# Reading the interface between a nanobody and a DksA C4-type domain protein

The target is a DksA C4-type domain-containing protein from Chloroflexota: MGRWLSAEQVRAVAAVMRLFVEDDLANGVSPTRGLWCDACERVRPAPGFIRYEQRQVCNACATEYEIQRARGLVRSIKEYLTAIRARRNAERP

The starting nanobody, numbered sequentially and not by an antibody scheme, is: QVQLQESGGGSVQPGGSLTLSCAASGYTFRIHAMGWFRQAPGKENEGVAAITSKGGRTTYADSVKGRFTISRDNAKDTVYLRMNSLKPEDTAIYYCASRVRRSSEDVYDMYWGQGTQVTVSS

All structures and binding effects described here are computed, not measured.

## The CDR loops along target residues 16 to 27

The first variant, T52D/S53P, has lower predicted affinity than the starting design, which remains the baseline. In the binder's CDR2, T52 rests against target L19 and D23, while S53 hydrogen-bonds to target D23 and N27. The variant cannot be placed reliably on the target. Plausibly, aspartate is repelled by target D23, and proline lacks the groups that serine uses to donate hydrogen bonds.

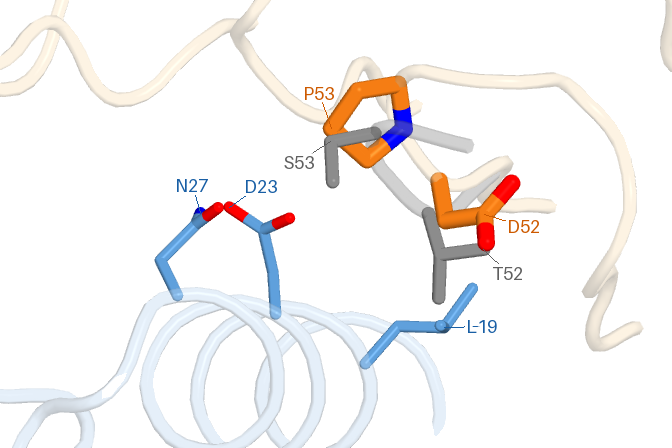
T52D/S53P is shown beside target L19, D23 and N27, with old side chains in gray, new ones in orange and target residues in blue. Dashes in these pictures mark polar contacts in a single prediction; the text follows the consensus of the predictions, so the two can differ.

With I31R/A50L, predicted affinity is lower. Binder I31, in CDR1, bonds to target N27 through its backbone, and binder A50, in CDR2, fits against target V16 and L19. Leucine may be too bulky for the alanine's space, but there is no trustworthy model of this complex, and either substitution could be responsible.

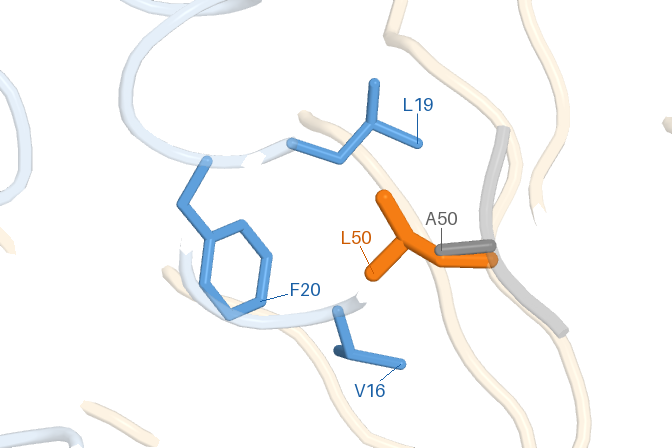
A50L is shown with target V16, L19 and F20.

S53R/R57T/E105Y leaves predicted affinity about the same, so the baseline stands. Binder R53 keeps the backbone bond to target D23 and adds salt bridges to target D23 and D24. Meanwhile, binder positions 57 and 105 give up their salt bridges to target E22 and R51, respectively, and binder Y108 loses contact with target D24. The gains and losses may simply cancel.

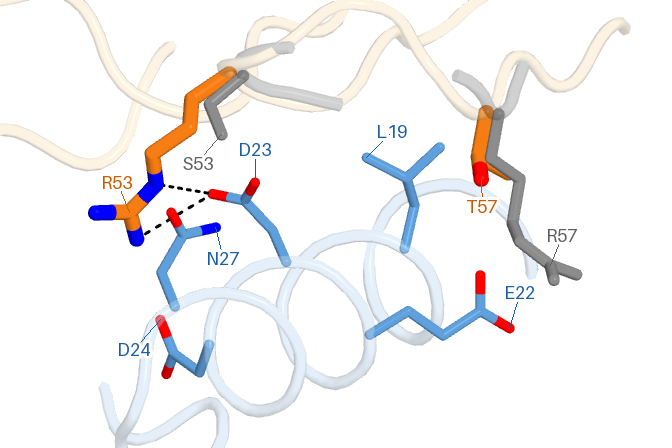
S53R/R57T appears alongside target L19, E22, D23, D24 and N27.

For R57M/R99F/D109E, the prediction is lower affinity. All three original residues form salt bridges: binder R57 with target E22 and, in CDR3, binder R99 and D109 with target D24 and R51. R99 also hydrogen-bonds to the backbone of target F20 and F49. The variant's position on the target is uncertain, but neither a methionine nor a phenylalanine side chain can reproduce arginine's polar contacts.

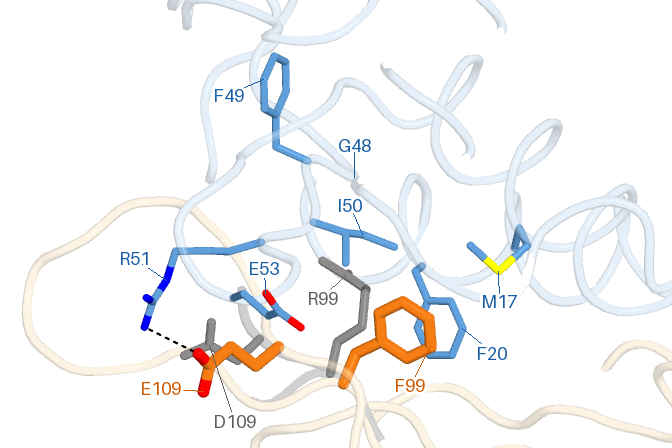
R99F/D109E is drawn among target M17, F20, G48, F49, I50, R51 and E53.

T52M makes no appreciable difference to predicted affinity and is not kept. Methionine retains this CDR2 position's contacts with target L19 and D23 and reaches target E22 as well. There seems to be room for a longer, uncharged side chain, but little reward for filling it.

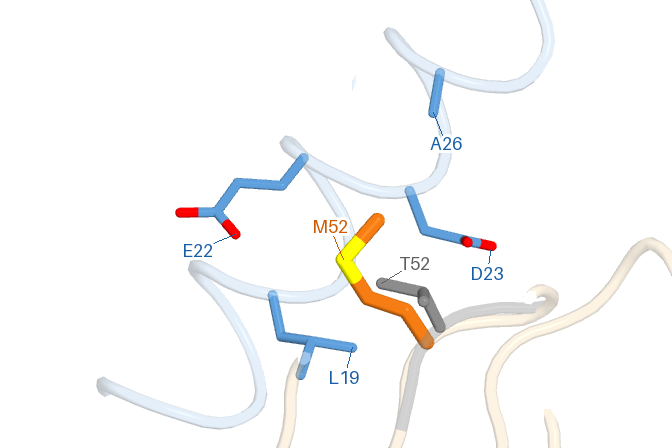
T52M is shown near target L19, E22, D23 and A26.

## Around target R51 and L19

After R102L, predicted affinity is essentially unchanged, and the baseline keeps its arginine. Binder R102, in CDR3, lies near another positive charge, target R51. Leucine removes that pairing and makes no lasting contact of its own. Any repulsion is probably weak, as it often is when flexible side chains can turn toward water.

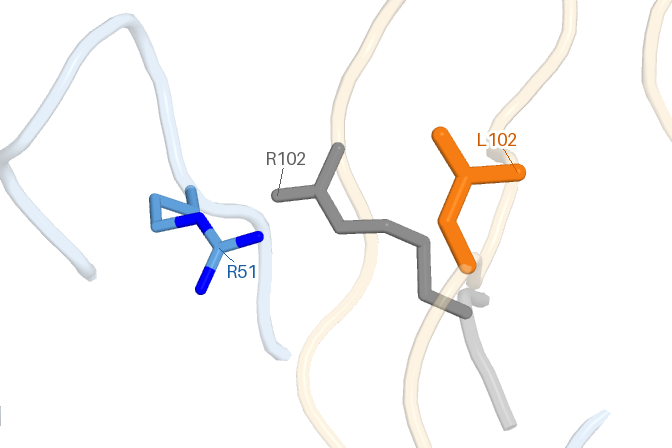
R102L is drawn with target R51.

T59I gives about the same predicted affinity as the baseline and is set aside. Binder T59, in CDR2, lies against target A15 and L19, and isoleucine extends the contact to target V16. A nonpolar side chain suits this face of the helix, yet an additional contact need not bring a detectable gain.

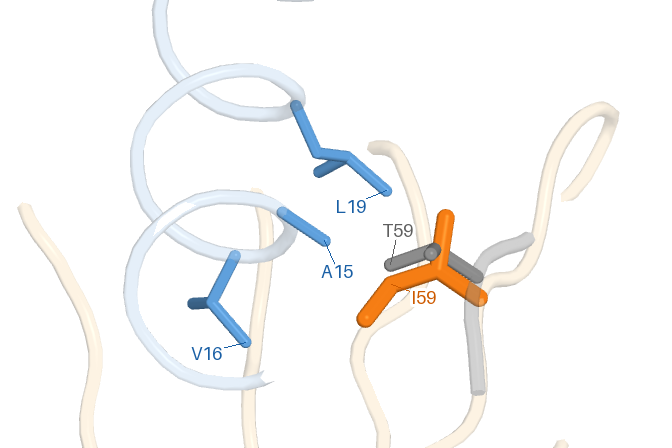
T59I appears with target A15, V16 and L19.

## CDR3 at target F20 and the neighboring strand

The T59S/R99L variant is lower in predicted affinity. Serine at binder position 59 only grazes target A15 and L19. Leucine at 99 still meets target F20 and I50, but loses arginine's salt bridge to target D24 and its bonds to the target backbone. Binder D109 also stops nestling against target R51. Either substitution could account for the decline.

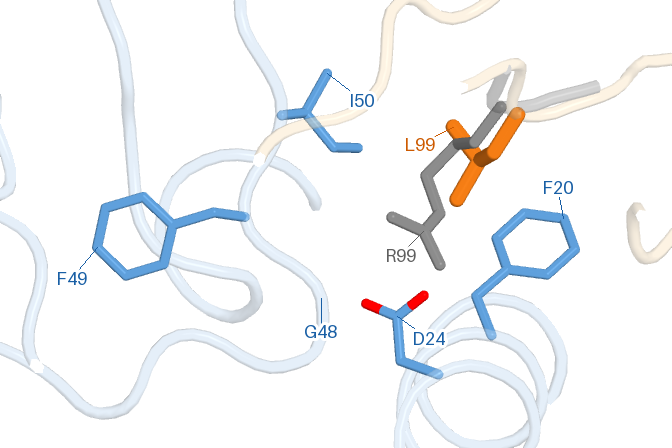
R99L is shown among target F20, D24, G48, F49 and I50.

On its own, R99S lowers predicted affinity. Serine touches only target F20, giving up the contact with target I50, the salt bridge and the bonds to the target backbone. This single substitution shows that position 99 matters, probably because it takes a large side chain to reach both the hydrophobic surface and the polar groups around it.

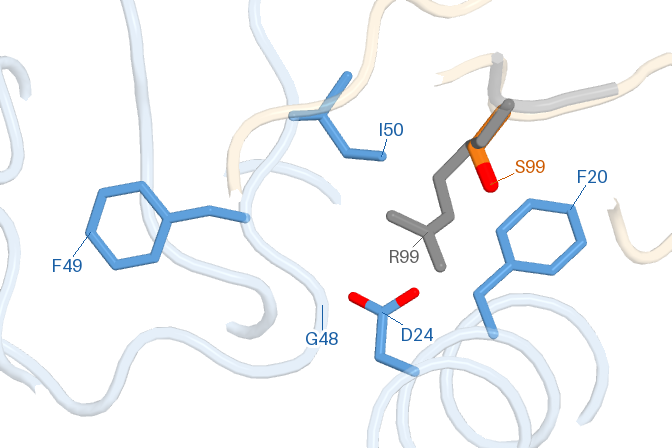
R99S is drawn with target F20, D24, G48, F49 and I50.

Y108P yields higher predicted affinity and becomes the baseline. Tyrosine at this CDR3 position leans on target D24 and hydrogen-bonds to it. Proline gives up both contacts but preserves the backbone-to-backbone bond with target R51. Binder R101 now forms a salt bridge with target D24, and binder R99 reaches target G48, although binder E44 loses its packing against target R3 and binder D106 its salt bridge to target R33. Removing the bulky tyrosine may give R101 access to a charged partner, and proline may also steady the loop.

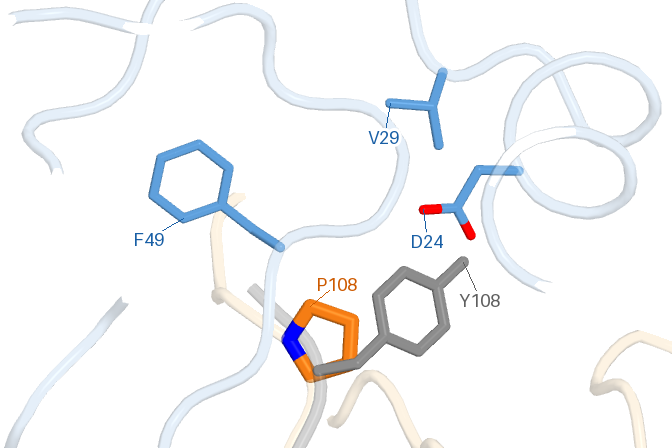
Y108P appears beside target D24, V29 and F49.

With D106E/P108G, predicted affinity stays level with the new baseline, which is retained. Binder position 106 switches its salt bridge from target R51 to target R33, while binder E105 pairs with target R51. Glycine makes backbone bonds to target F49 and R51, though binder R99 loses its bond to target F20. Tolerance of flexible glycine suggests that shedding the tyrosine matters more than proline's rigidity, unless D106E is compensating.

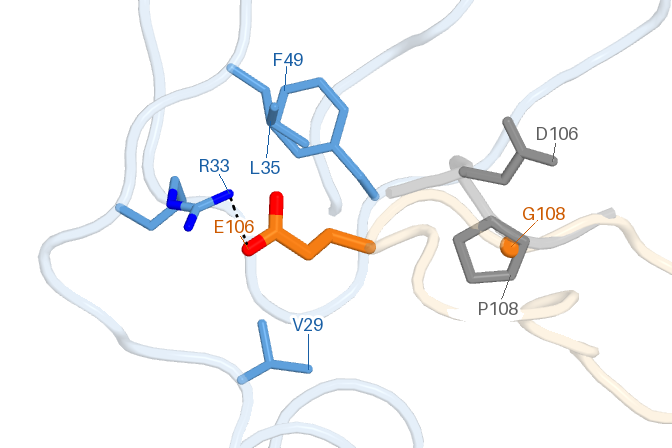
D106E/P108G is shown with target V29, R33, L35 and F49, the old binder being laid onto the new pose.

Predicted affinity is far lower for A33K/V107N/P108Q. In the baseline, binder A33 of CDR1 sits against target F20 and D23, and binder V107 contacts target F49, I50, R51 and Q56, next to the backbone bond made by P108. No dependable structure emerges for the variant. Lysine may crowd the alanine's site, and asparagine may be too polar for the valine's, but the three effects cannot be separated.

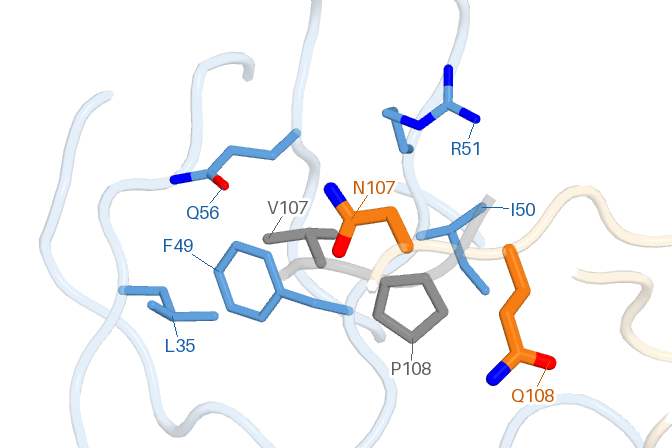
V107N/P108Q is drawn with target L35, F49, I50, R51 and Q56.

R99T/V107D results in much lower predicted affinity. Threonine stays against target F20 and I50 without any of arginine's polar bonds. Aspartate at binder position 107 loses valine's hold on target F49 and I50 and merely brushes target L35, R51 and Q56. Stripping water from a charged group is costly, so this site probably prefers a nonpolar residue, though R99T may share the blame.

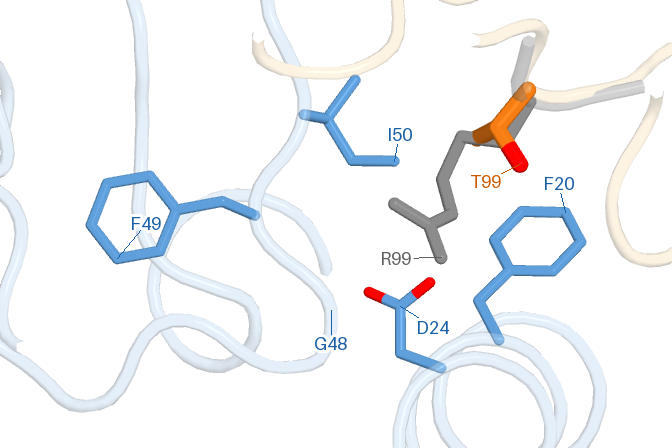
R99T appears among target F20, D24, G48, F49 and I50.

R57K/R99N/D106W has lower predicted affinity than the baseline. Lysine preserves the salt bridge to target E22, whereas tryptophan trades a salt bridge with target R51 for contact with target R33. Asparagine at 99 touches target F20 and I50 but bonds to neither target D24 nor the target backbone. Polarity without reach appears insufficient there, although that substitution is not isolated.

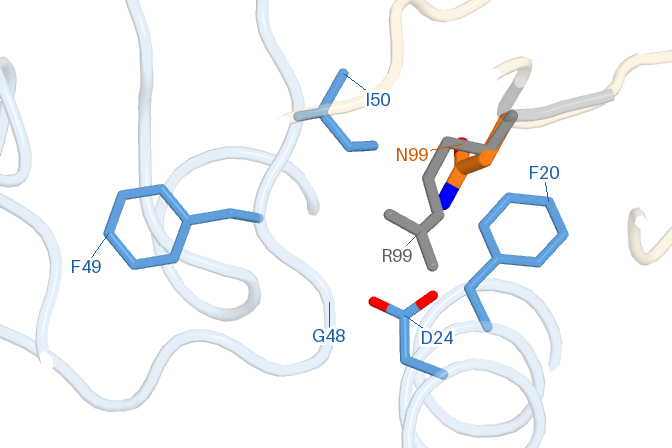
R99N is shown with target F20, D24, G48, F49 and I50.

For R99Y/D109S, predicted affinity is higher, and both substitutions join Y108P in the baseline. Tyrosine lies against target F20 and I50, without arginine's polar bonds in this model. Serine at 109 gives up the salt bridge to target R51, while binder E44, in the framework, gains one to target R3. A broad aromatic ring may cover the hydrophobic patch well, but the contacts do not clearly explain the gain or show which substitution supplies it.

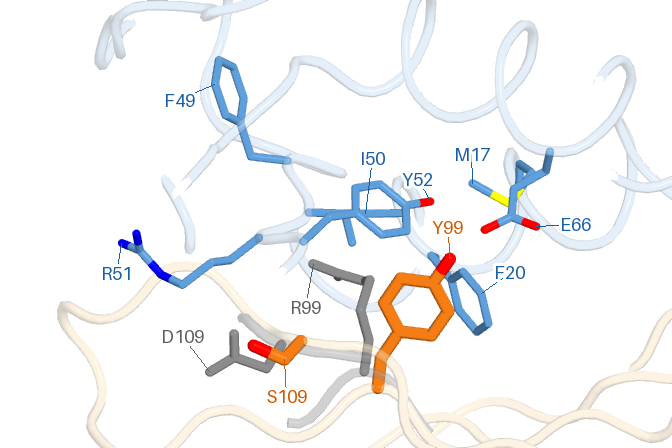
R99Y/D109S is drawn among target M17, F20, F49, I50, R51, Y52 and E66.

## CDR2 and CDR3 around target F20 and D23

A50G/D106P/M110L brings higher predicted affinity, and all three substitutions are carried forward. Glycine at binder position 50 has only faint contact with target V16 and L19, and position 106 has no stable partner before or after. Binder M110 only skims target I50 and R51, whereas leucine settles against target F20, I50 and E66. Binder E105 gains a salt bridge to target R51, while binder D62 and S63 lose their bonds to target R11 and E8. Leucine's closer fit is the most visible explanation, although glycine and proline could contribute by changing backbone shape.

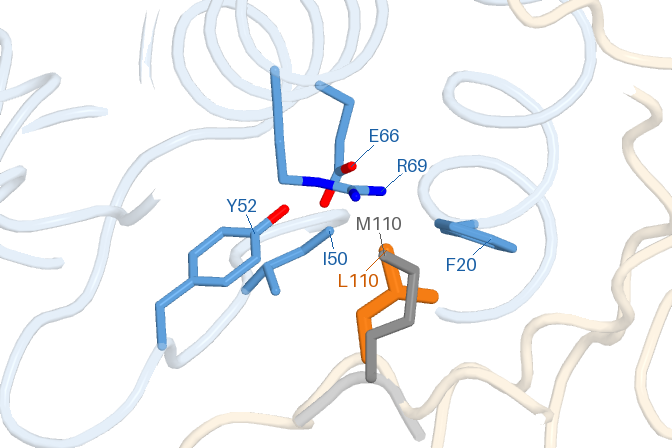
M110L appears with target F20, I50, Y52, E66 and R69.

Against this baseline, S53D/Y99I has far lower predicted affinity. Aspartate keeps the backbone bond to target D23, but loses serine's side-chain bonds and places a negative charge beside that acidic residue. In the current baseline, binder Y99 contacts target F20, D24, G48 and I50 and hydrogen-bonds to target D24 and the F49 backbone. Isoleucine retains only the contacts with target F20 and I50, and binder L110 also loses touch with target I50. Both substitutions plausibly hurt.

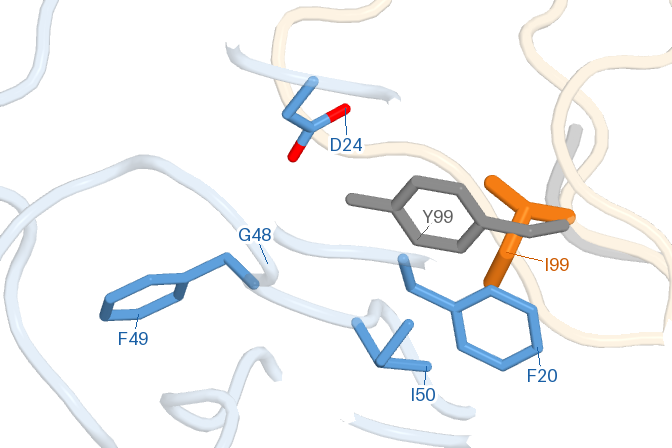
Y99I, from the S53D/Y99I variant, is shown with target F20, D24, G48, F49 and I50.

With T52N/Y99I, predicted affinity is much lower. Asparagine makes little of threonine's contact with target L19 and D23, and neighboring binder S53 loses its hydrogen bond to target N27, which binder H32 takes up. Isoleucine again lacks tyrosine's hydrogen bonds. Two large losses sharing Y99I cast suspicion on it, but each also disturbs CDR2.

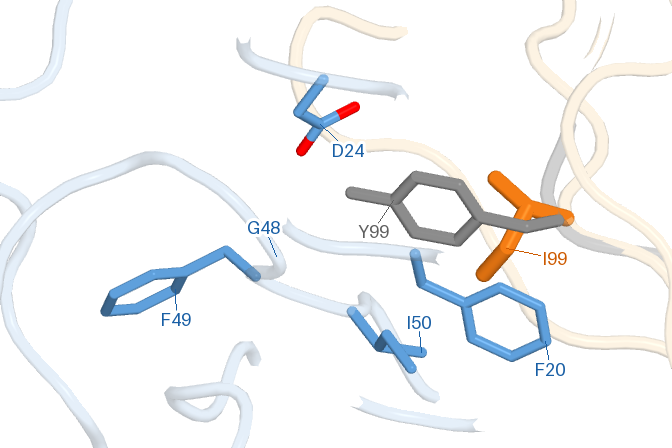
Y99I, from the T52N/Y99I variant, is shown with target F20, D24, G48, F49 and I50.

## The interface as a whole

The best design carries A50G/R99Y/D106P/Y108P/D109S/M110L. Its predicted affinity is far higher than that of the starting design, and its interface is modelled with confidence.

Its sequence is: QVQLQESGGGSVQPGGSLTLSCAASGYTFRIHAMGWFRQAPGKENEGVAGITSKGGRTTYADSVKGRFTISRDNAKDTVYLRMNSLKPEDTAIYYCASYVRRSSEPVPSLYWGQGTQVTVSS

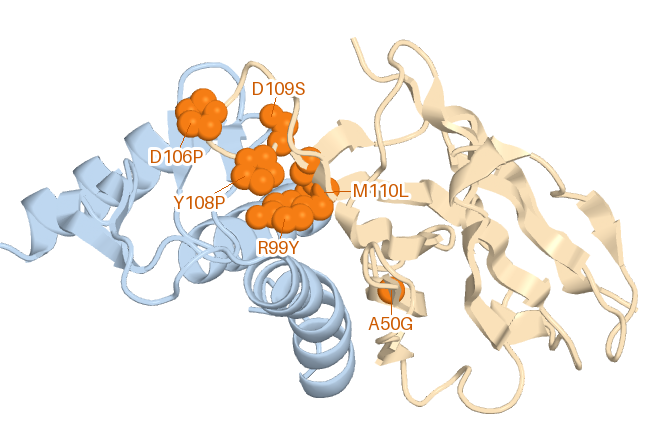
The whole final complex is shown with the target in pale blue, the binder in pale orange and the side chains that differ from the start as orange spheres.

The predictions favor a binder that covers target F20 and I50 while satisfying the polar groups nearby. At binder position 99, they point to a large side chain with a hydrogen-bonding tip, such as tyrosine or arginine. Every variant with phenylalanine, leucine, isoleucine, serine, threonine or asparagine there has lower predicted affinity, although only serine is tested alone. Nonpolar binder residues V107 and L110 complete the cover, and polar replacements at 107 are best avoided. At 108, the predictions prefer a compact residue that keeps the backbone bond to target R51 and leaves target D24 available to binder R101.

Along the target helix, the favored binder has small residues at 33 and 50, threonine or methionine at 52, and a hydrogen-bond donor at 53 facing target D23 and N27. Acidic residues at 52 or 53 appear ill-suited to this already acidic surface. The best design also keeps salt bridges from binder R57 to target E22 and from binder E105 to target R51. Extra contact at binder positions 52 or 59, or removal of the charge at 102, brings no clear gain in predicted affinity.